# Substitutions at a nanobody–thioesterase interface

Target, a Pseudomonadota thioesterase (possibly one domain of it): MSDAYKTYQGVIYPWHCDHMGHMNVMHYVGKFDEATWSLFSDMGLTGRRMRDEQKGMVAVEQNIQYKGELMAGDVVSVHSEIVKLTDKSATFRHEMRNVETGSIAAITTMTGLYFDRAARKAINLPDDIKAKLQDML

Starting nanobody (VHH): EVQLVESGGGLVQAGESLRLSCAASGSSIEGLRVGWYRQPPGKQREGVAAILTYGTPVYAESVKGRFAISKANAKNTVYLQMNSLRPEDTAVYYCKVRKGNSSYWGQGTQVTVSS

Computed backbone of the complex, before any changes:
Amino acid sequence: MSDAYKTYQGVIYPWHCDHMGHMNVMHYVGKFDEATWSLFSDMGLTGRRMRDEQKGMVAVEQNIQYKGELMAGDVVSVHSEIVKLTDKSATFRHEMRNVETGSIAAITTMTGLYFDRAARKAINLPDDIKAKLQDML
Amino acid sequence: EVQLVESGGGLVQAGESLRLSCAASGSSIEGLRVGWYRQPPGKQREGVAAILTYGTPVYAESVKGRFAISKANAKNTVYLQMNSLRPEDTAVYYCKVRKGNSSYWGQGTQVTVSS
């Protein structure tokens, strides 16, 4: 099992599933998004900080590979790595696993851009955040 | 606790190749993120190449197509093959291994590329 950072764990409920009994793809995306927010918070780029400073991280590209189905009652976890860092952006790989079986359910690569909401433009990541991301890299 | 020792640096002419090695001890590097970083003179340390925990290599844009990272789990060693070297590649090169939430660094090896 890889030594990637765990950023999410949760249960699949019946309302996550479609008429075929599997988790709908929208909830894969949602859980990856929750993992991304958890990762931001751990590195110090919290929701409060971004609100107070009128900043944000905006998703500009996401690629998802669906590798296995998930059913109601499954417990899933997401494990994350930082793949690339630039002055204004960070690219993350998230891997979703079925906790009981250890199998990979989905993988995503996502790029987020640091954004000044007041000026509505991309800006450089703060030095403290860039340093934290570099250490996690 | 992981200890890392880099070797293979030196002085070379532009266009030549070098191969860096990073011998790890204290833990197996199998399943761990491993990578190479460099610090050019007077600049901040920057990422060069890494192998993700699932074996996928990633590269900085400036080295794509010229550098190749590999990992030999049986030898507990990480390699960086550096081809078509340029003066801009002059730097101290560092090996890094991540285990859990900790990063372990080697002491670095100097690479100098003259024109």
């Amino acid at each position: 099992m890889s030594d990637a950072y765990k950023t999410y764990q949760g249960v699949i409920y019946p309302w996550h599933c479609d008429h075929m009994g599997h988790m709908n793809v929208m909830h894969y995306v949602g859980k990856f998004d929750e993992a991304t927010w958890s990762l931001f918070s751990d590195m110090g780029l919290t929701g409060r900080r971004m609100r107070d400073e009128q900043k944000g991280m905006v998703a500009v590209e996401q690629n998802i590979q669906y590798k296995g189905e998930l059913m109601a009652g499954d417990v899933v976890s997401v494990h994350s790595e930082i793949v690339k860092l630039t002055d204004k952006s960070a690219t993350f790989r998230h891997e979703m696993r079925n906790v009981e079986t250890g199998s990979i359910a989905a993988i995503t690569t996502m790029t987020g851009l640091y954004f000044d909401r007041a000026a509505r433009k991309a800006i450089n990541l703060p030095d403290d955040i860039k340093a934290k991301l570099q250490d996690m890299l | 606790e992981v200890q890392l020792v880099e070797s293979g640096g030196g002085l070379v002419q532009a266009g030549e190749s070098l191969r860096l090695s990073c011998a790890a001890s204290g833990s197996s590097i199998e399943g761990l993120r491993v990578g190479w970083y460099r610090q050019p003179p007077g600049k901040q340390r920057e990422g060069v190449a890494a192998i993700l925990t699932y074996g996928t290599p990633v590269y900085a844009e400036s080295v794509k197509g010229r550098f190749a990272i590999s990992k030999a789990n049986a030898k507990n060693t990480v390699y960086l093959q550096m081809n078509s070297l340029r003066p801009e590649d002059t730097a101290v090169y560092y090996c890094k291994v991540r285990k859990g939430n900790s990063s372990y660094w080697g002491q670095g090896t100097q690479v100098t590329v003259s024109s």

The site on the target comprises strand residues Glu81, Ile82, Val83 and Arg93, helical residues Asp42, Asp127, Ala131 and Gln134 to Met136, an N-terminal loop from Asp3 to Lys6, and the terminal Leu137. Numbering is sequential along each chain and follows no antibody scheme. All structures and effects are computational predictions, and none has been confirmed by experiment.

Each step alters the nanobody and is compared with the current lead, the best design up to that point. The first lead is the starting design, which cannot be placed reliably on the target.

## The three CDR loops

In step 1, Arg33Thr in CDR1 is predicted to be deleterious. A long, cationic side chain gives way to a short, neutral one, but neither design has a dependable binding mode, so contacts cannot explain the result.

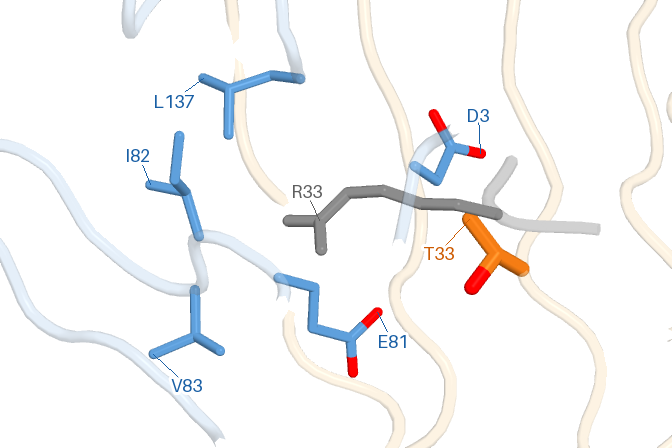
Arg33Thr near target Glu81, Ile82 and Leu137, with the old side chain in gray, the new one in orange and target residues in blue. Dashes in these pictures mark polar contacts in a single prediction; the text follows the consensus of the predictions, so the two can differ.

Step 2, Leu52Asp/Gly100Arg, also ranks worse, and the starting design remains the current lead. The substitutions add a negative charge to CDR2 and a positive one to CDR3. Placement is still uncertain, and their effects cannot be separated.

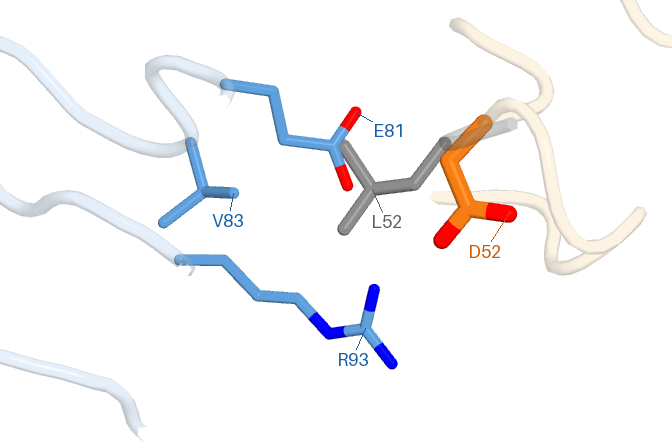
Leu52Asp with target Glu81, Val83 and Arg93.

In step 3, the CDR3 pair Arg98Gln/Asn101Lys outperforms the start in silico and becomes the current lead. A defined binding mode now emerges. Binder Lys101 rests against target Tyr5, hydrogen-bonds to the Lys6 backbone and forms a salt bridge with Asp42, a setting suited to lysine's long aliphatic stem and charged tip. Binder Gln98 only grazes target Asp3 and Tyr5. Although the lysine makes the more substantial contacts, this step alone cannot apportion the gain.

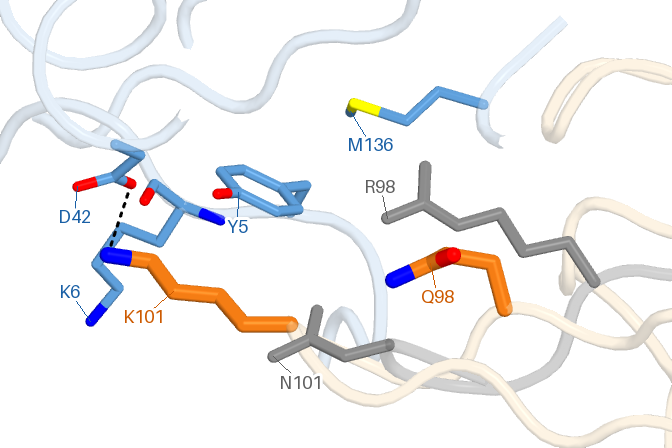
Arg98Gln/Asn101Lys with target Tyr5, Lys6, Asp42 and Met136.

## CDR2 and the surface around target Val83

Leu52Met, in step 4, is predicted to be beneficial and is carried forward. Both side chains lie against target Glu81 and Val83, while the backbone of binder Gly47 gains a hydrogen bond to target Gln134. The flexible, unbranched methionine may let the nanobody settle in a way that favors this framework contact.

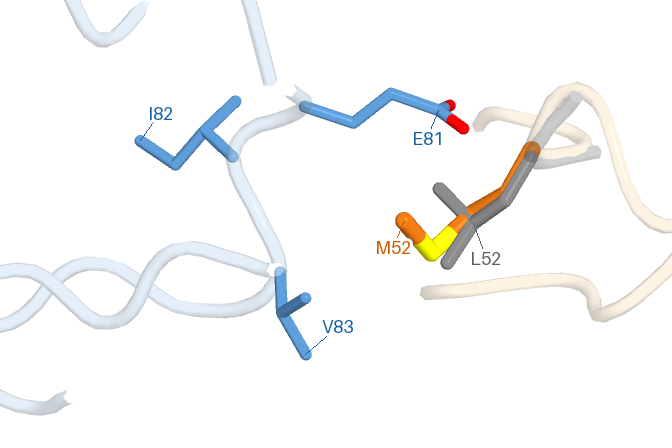
Leu52Met with target Glu81, Ile82 and Val83.

Step 5 introduces Val58Ile, giving a better predicted binder that takes over as the current lead. Valine makes only marginal contact with target Val83, whereas isoleucine fits against both Val83 and Leu137. The extra carbon plausibly fills a hydrophobic space between the target's strand and its C-terminus.

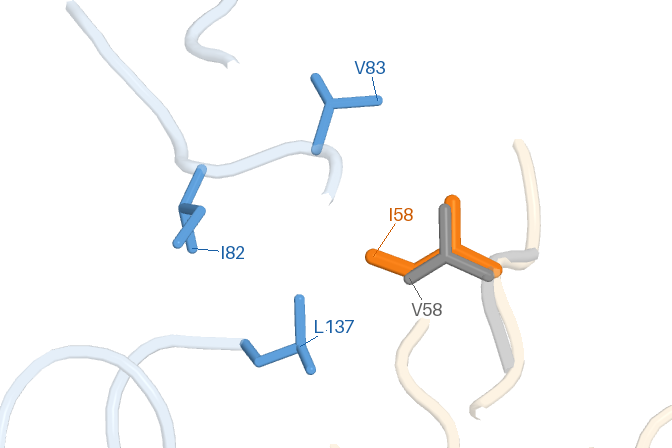
Val58Ile with target Ile82, Val83 and Leu137.

## CDR1 and its neighboring loops

With Gly31Asn in step 6, the design ranks far worse. Neither residue touches the target consistently, yet binder Ile58 loses its contact with target Leu137. CDR1 may depend on glycine's small size or backbone freedom, although local contacts do not account for so large an effect.

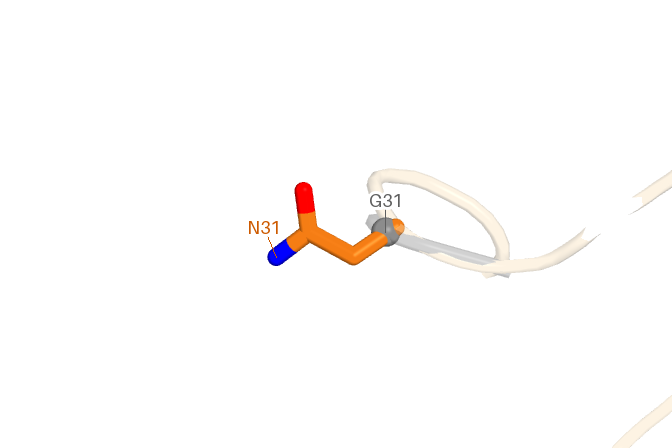
Gly31Asn, with no target residue close enough to be drawn.

Step 7, Arg33Thr/Thr53Tyr, is predicted to be strongly deleterious. In the current lead, binder Arg33 forms a salt bridge with target Glu81, lies against Ile82 and hydrogen-bonds to the backbones of Ile82 and Met136. Binder Thr53 also engages target Glu81, through both backbone and side chain. The variant has no reliable placement. Threonine at position 33 lacks arginine's charge and reach, and tyrosine at 53 adds considerable bulk, so either could contribute.

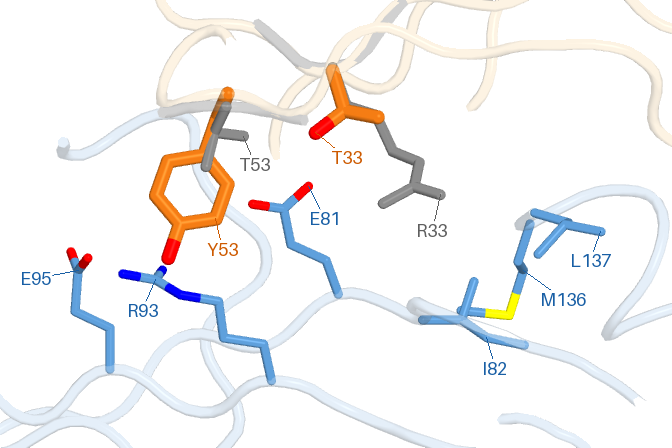
Arg33Thr/Thr53Tyr laid onto the current lead's pose, with target Glu81, Ile82, Arg93 and Met136.

Arg33Ser/Lys96Leu underperforms by a wide margin in silico in step 8, and the binding mode becomes uncertain. Serine is too short to reproduce the arginine network, and leucine cannot supply the hydrogen bond from binder Lys96 to the backbone of target Asp135. Losing cationic donors beside an acidic surface is a likely cause, with the share of each unresolved.

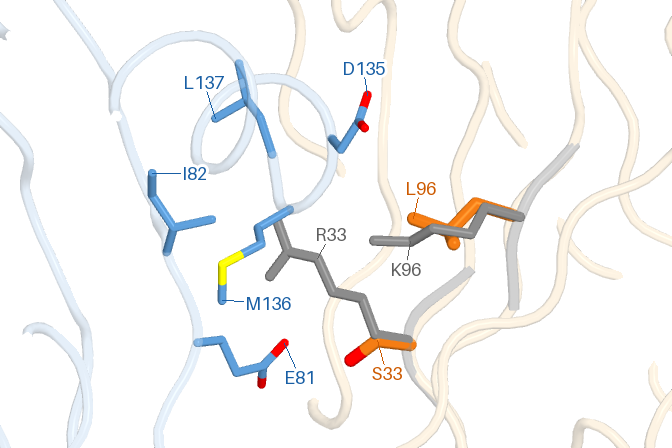
Arg33Ser/Lys96Leu laid onto the current lead's pose, with target Glu81, Ile82, Asp135 and Met136.

Step 9 combines Leu32Phe/Tyr54Phe and yields a much poorer predicted binder. In the current lead, binder Leu32 sits against target Asp3, and binder Tyr54 against target Arg93. The variant cannot be positioned with confidence. A larger ring at 32 or the missing hydroxyl at 54 could be responsible, but the contacts do not decide between them.

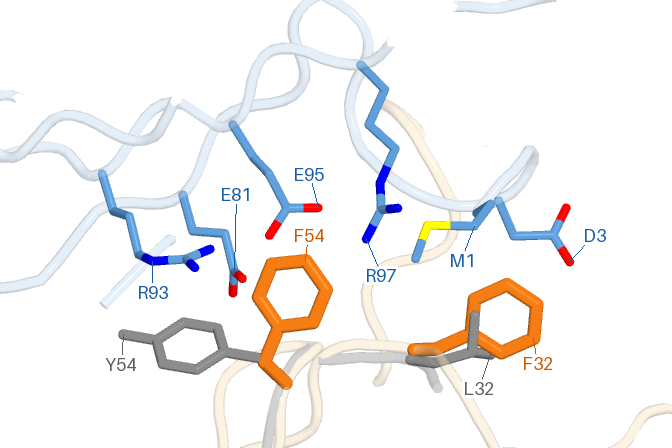
Leu32Phe/Tyr54Phe laid onto the current lead's pose, with target Asp3, Glu81 and Arg93.

The step 10 variant, Leu32His/Lys101Ile, is expected to be a far weaker binder, and it too lacks a defined binding mode. Isoleucine cannot make the lysine's salt bridge with target Asp42 or its side-chain hydrogen bonds, while histidine changes the shape and polarity of the residue beside target Asp3. Neither substitution is tested alone.

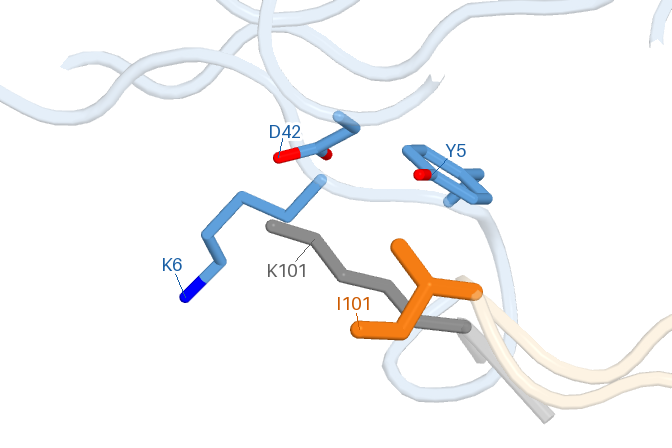
Lys101Ile laid onto the current lead's pose, with target Tyr5, Lys6 and Asp42.

## The CDR3 flank and the region of target Arg93

Ser102Thr, in step 11, is predicted to be neutral, leaving the step 5 design as the current lead. Neither residue makes a persistent target contact, so the added methyl group probably has little to gain or disturb.

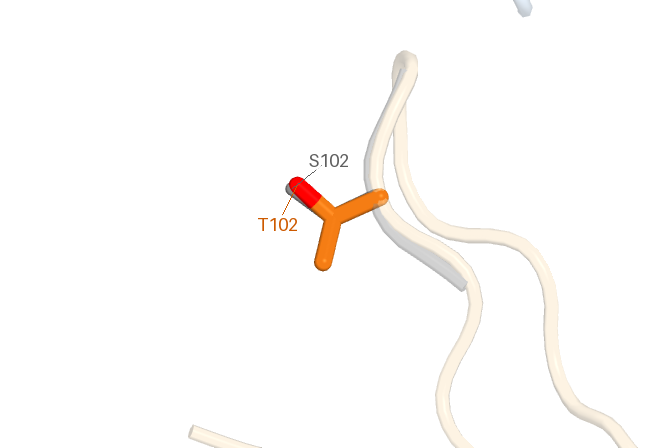
Ser102Thr, with no target residue near enough to be shown.

In step 12, Arg33Gly/Tyr54Thr ranks far worse, and placement is again unreliable. Glycine removes the side chain that links target Glu81, Ile82 and Met136, and threonine removes the ring beside target Arg93. Every variant lacking binder Arg33 has ranked lower, suggesting that it matters, though only step 1 isolates it.

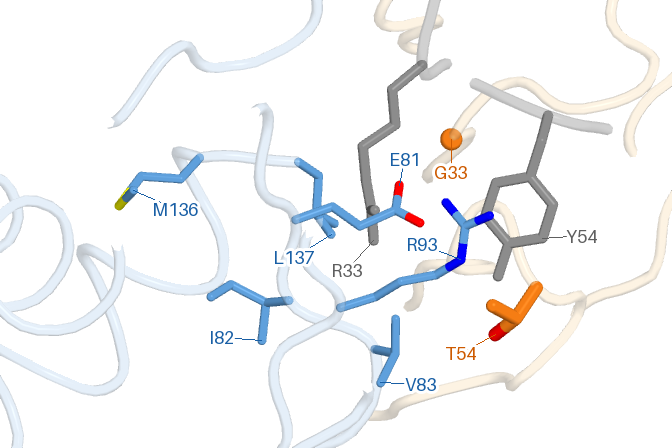
Arg33Gly/Tyr54Thr with target Glu81, Ile82, Arg93 and Met136.

Step 13, Tyr54Asp/Ser102Thr, is predicted to be beneficial, and both substitutions enter the current lead. Binder Asp54 forms a salt bridge with target Arg93, against which tyrosine had simply rested, and binder Met52 now reaches that arginine too. Binder Thr102 still has no lasting target contact. Because Ser102Thr alone is neutral, the gain most likely comes from the aspartate and its complementary charge.

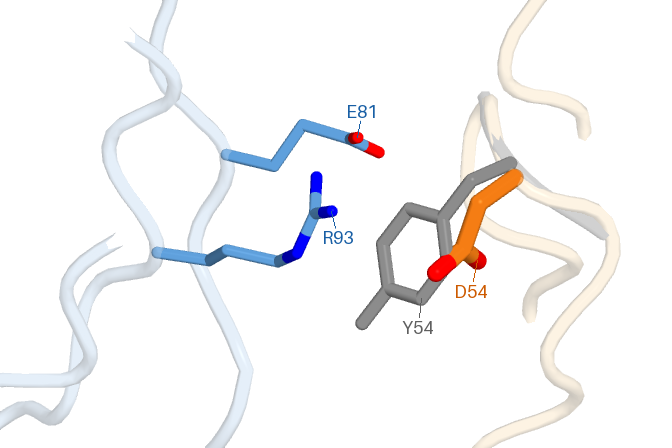
Tyr54Asp with target Glu81 and Arg93.

## Loops facing target Asp3, Glu81 and Asp135

Gly100Pro, in step 14, gives a much poorer predicted binder with no dependable placement. In the current lead, binder Gly100 makes a main-chain hydrogen bond with the backbone of target Asp3. Proline has no amide hydrogen and restricts backbone angles, and either property could disrupt this pairing.

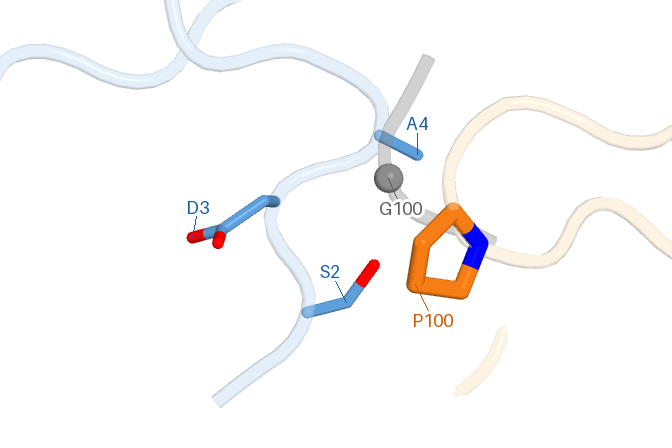
Gly100Pro with target Ser2, Asp3 and Ala4.

In step 15, Thr53Tyr/Lys99Val strongly underperforms in silico, and the nanobody shifts on the target. Binder Tyr53 retains threonine's backbone hydrogen bond to target Glu81 but loses the side-chain one. It lies against target Ala4, His79, Ser80, Glu81 and Glu95 and hydrogen-bonds to the Tyr5 and Ser80 backbones. Binder Val99 only brushes target Asp3, where lysine sat closely, and binder Ser103 gains a hydrogen bond to the target Asp135 backbone.

Meanwhile, binder Arg33 loses its bond to target Met136, and target Asp135 loses both its packing with binder Tyr37 and its salt bridge with binder Arg45. The shift appears to cost more than the new contacts return, though it cannot be assigned to one substitution.

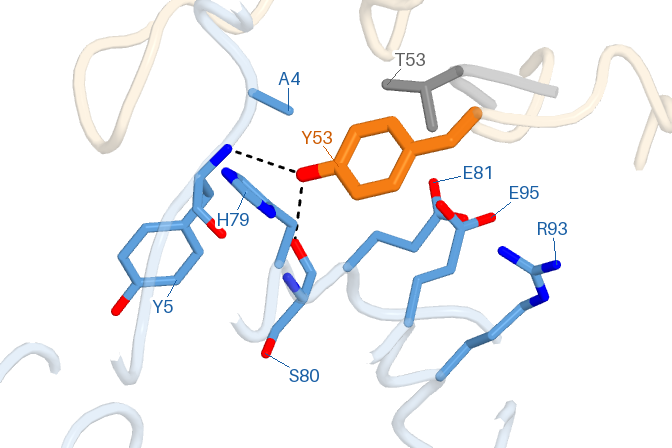
Thr53Tyr with target Ala4, Tyr5, His79, Ser80, Glu81 and Glu95.

Step 16, the reversion Gln98Arg, is predicted to be strongly deleterious. Glutamine scarcely contacts target Asp3 and Tyr5, whereas arginine forms a salt bridge with target Asp135, hydrogen-bonds to its backbone and lies against Met136. Binder Arg33 gains contact with target Leu137, and binder Tyr37 and Lys96 gain hydrogen bonds to the backbones of target Gln134 and Leu137, respectively.

However, binder Tyr37 and Arg45 again lose their hold on target Asp135, and binder Gly47 loses its bond to target Gln134. The arginine may compete with the framework for the aspartate. This suggests that its removal also helps in step 3.

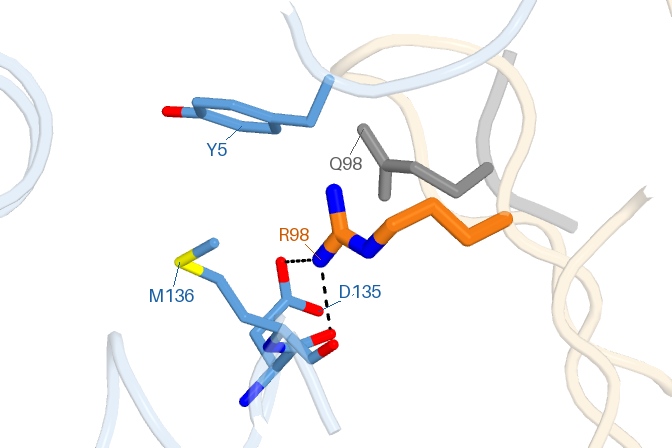
Gln98Arg with target Tyr5, Asp135 and Met136.

## The whole interface

The best design is that of step 13, carrying Leu52Met/Tyr54Asp/Val58Ile/Arg98Gln/Asn101Lys/Ser102Thr. It ranks far better than the start, and its interface is predicted with confidence.

Final sequence: EVQLVESGGGLVQAGESLRLSCAASGSSIEGLRVGWYRQPPGKQREGVAAIMTDGTPIYAESVKGRFAISKANAKNTVYLQMNSLRPEDTAVYYCKVQKGKTSYWGQGTQVTVSS

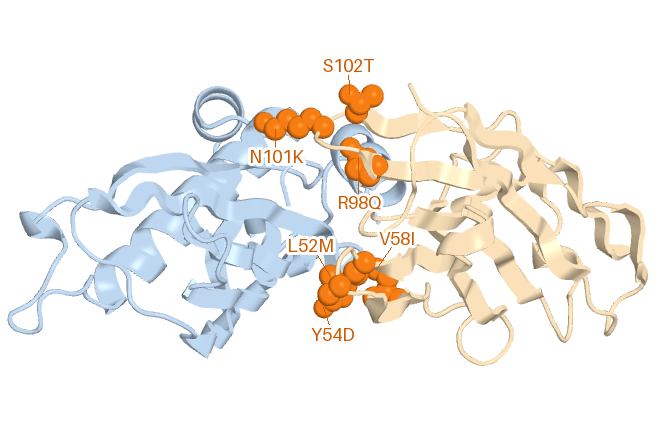
The final complex, with the target in pale blue, the binder in pale orange and side chains that differ from the start as orange spheres.

The predictions favor a binder that matches this largely acidic site charge by charge. Long cationic side chains at binder positions 33, 45 and 101 meet target Glu81, Asp135 and Asp42, respectively, and a carboxylate at 54 meets target Arg93. Hydrophobic binder residues Met52 and Ile58 cover target Val83, with the isoleucine extending to Leu137. On the binder, a small hydroxyl residue suits position 53, Leu32 and Lys99 line the target's N-terminal loop, and Tyr37, Gly47, Lys96 and Trp105 hold its C-terminal segment.

The predictions also favor keeping glycine at binder positions 31 and 100 and neutral glutamine over arginine at 98. They disfavor shortening Arg33 and, on the evidence of paired substitutions only, placing rings at 32 or 53 or aliphatic residues in place of the CDR3 lysines. Added loop contacts are not favored when they come at the expense of the framework's contacts with target Asp135.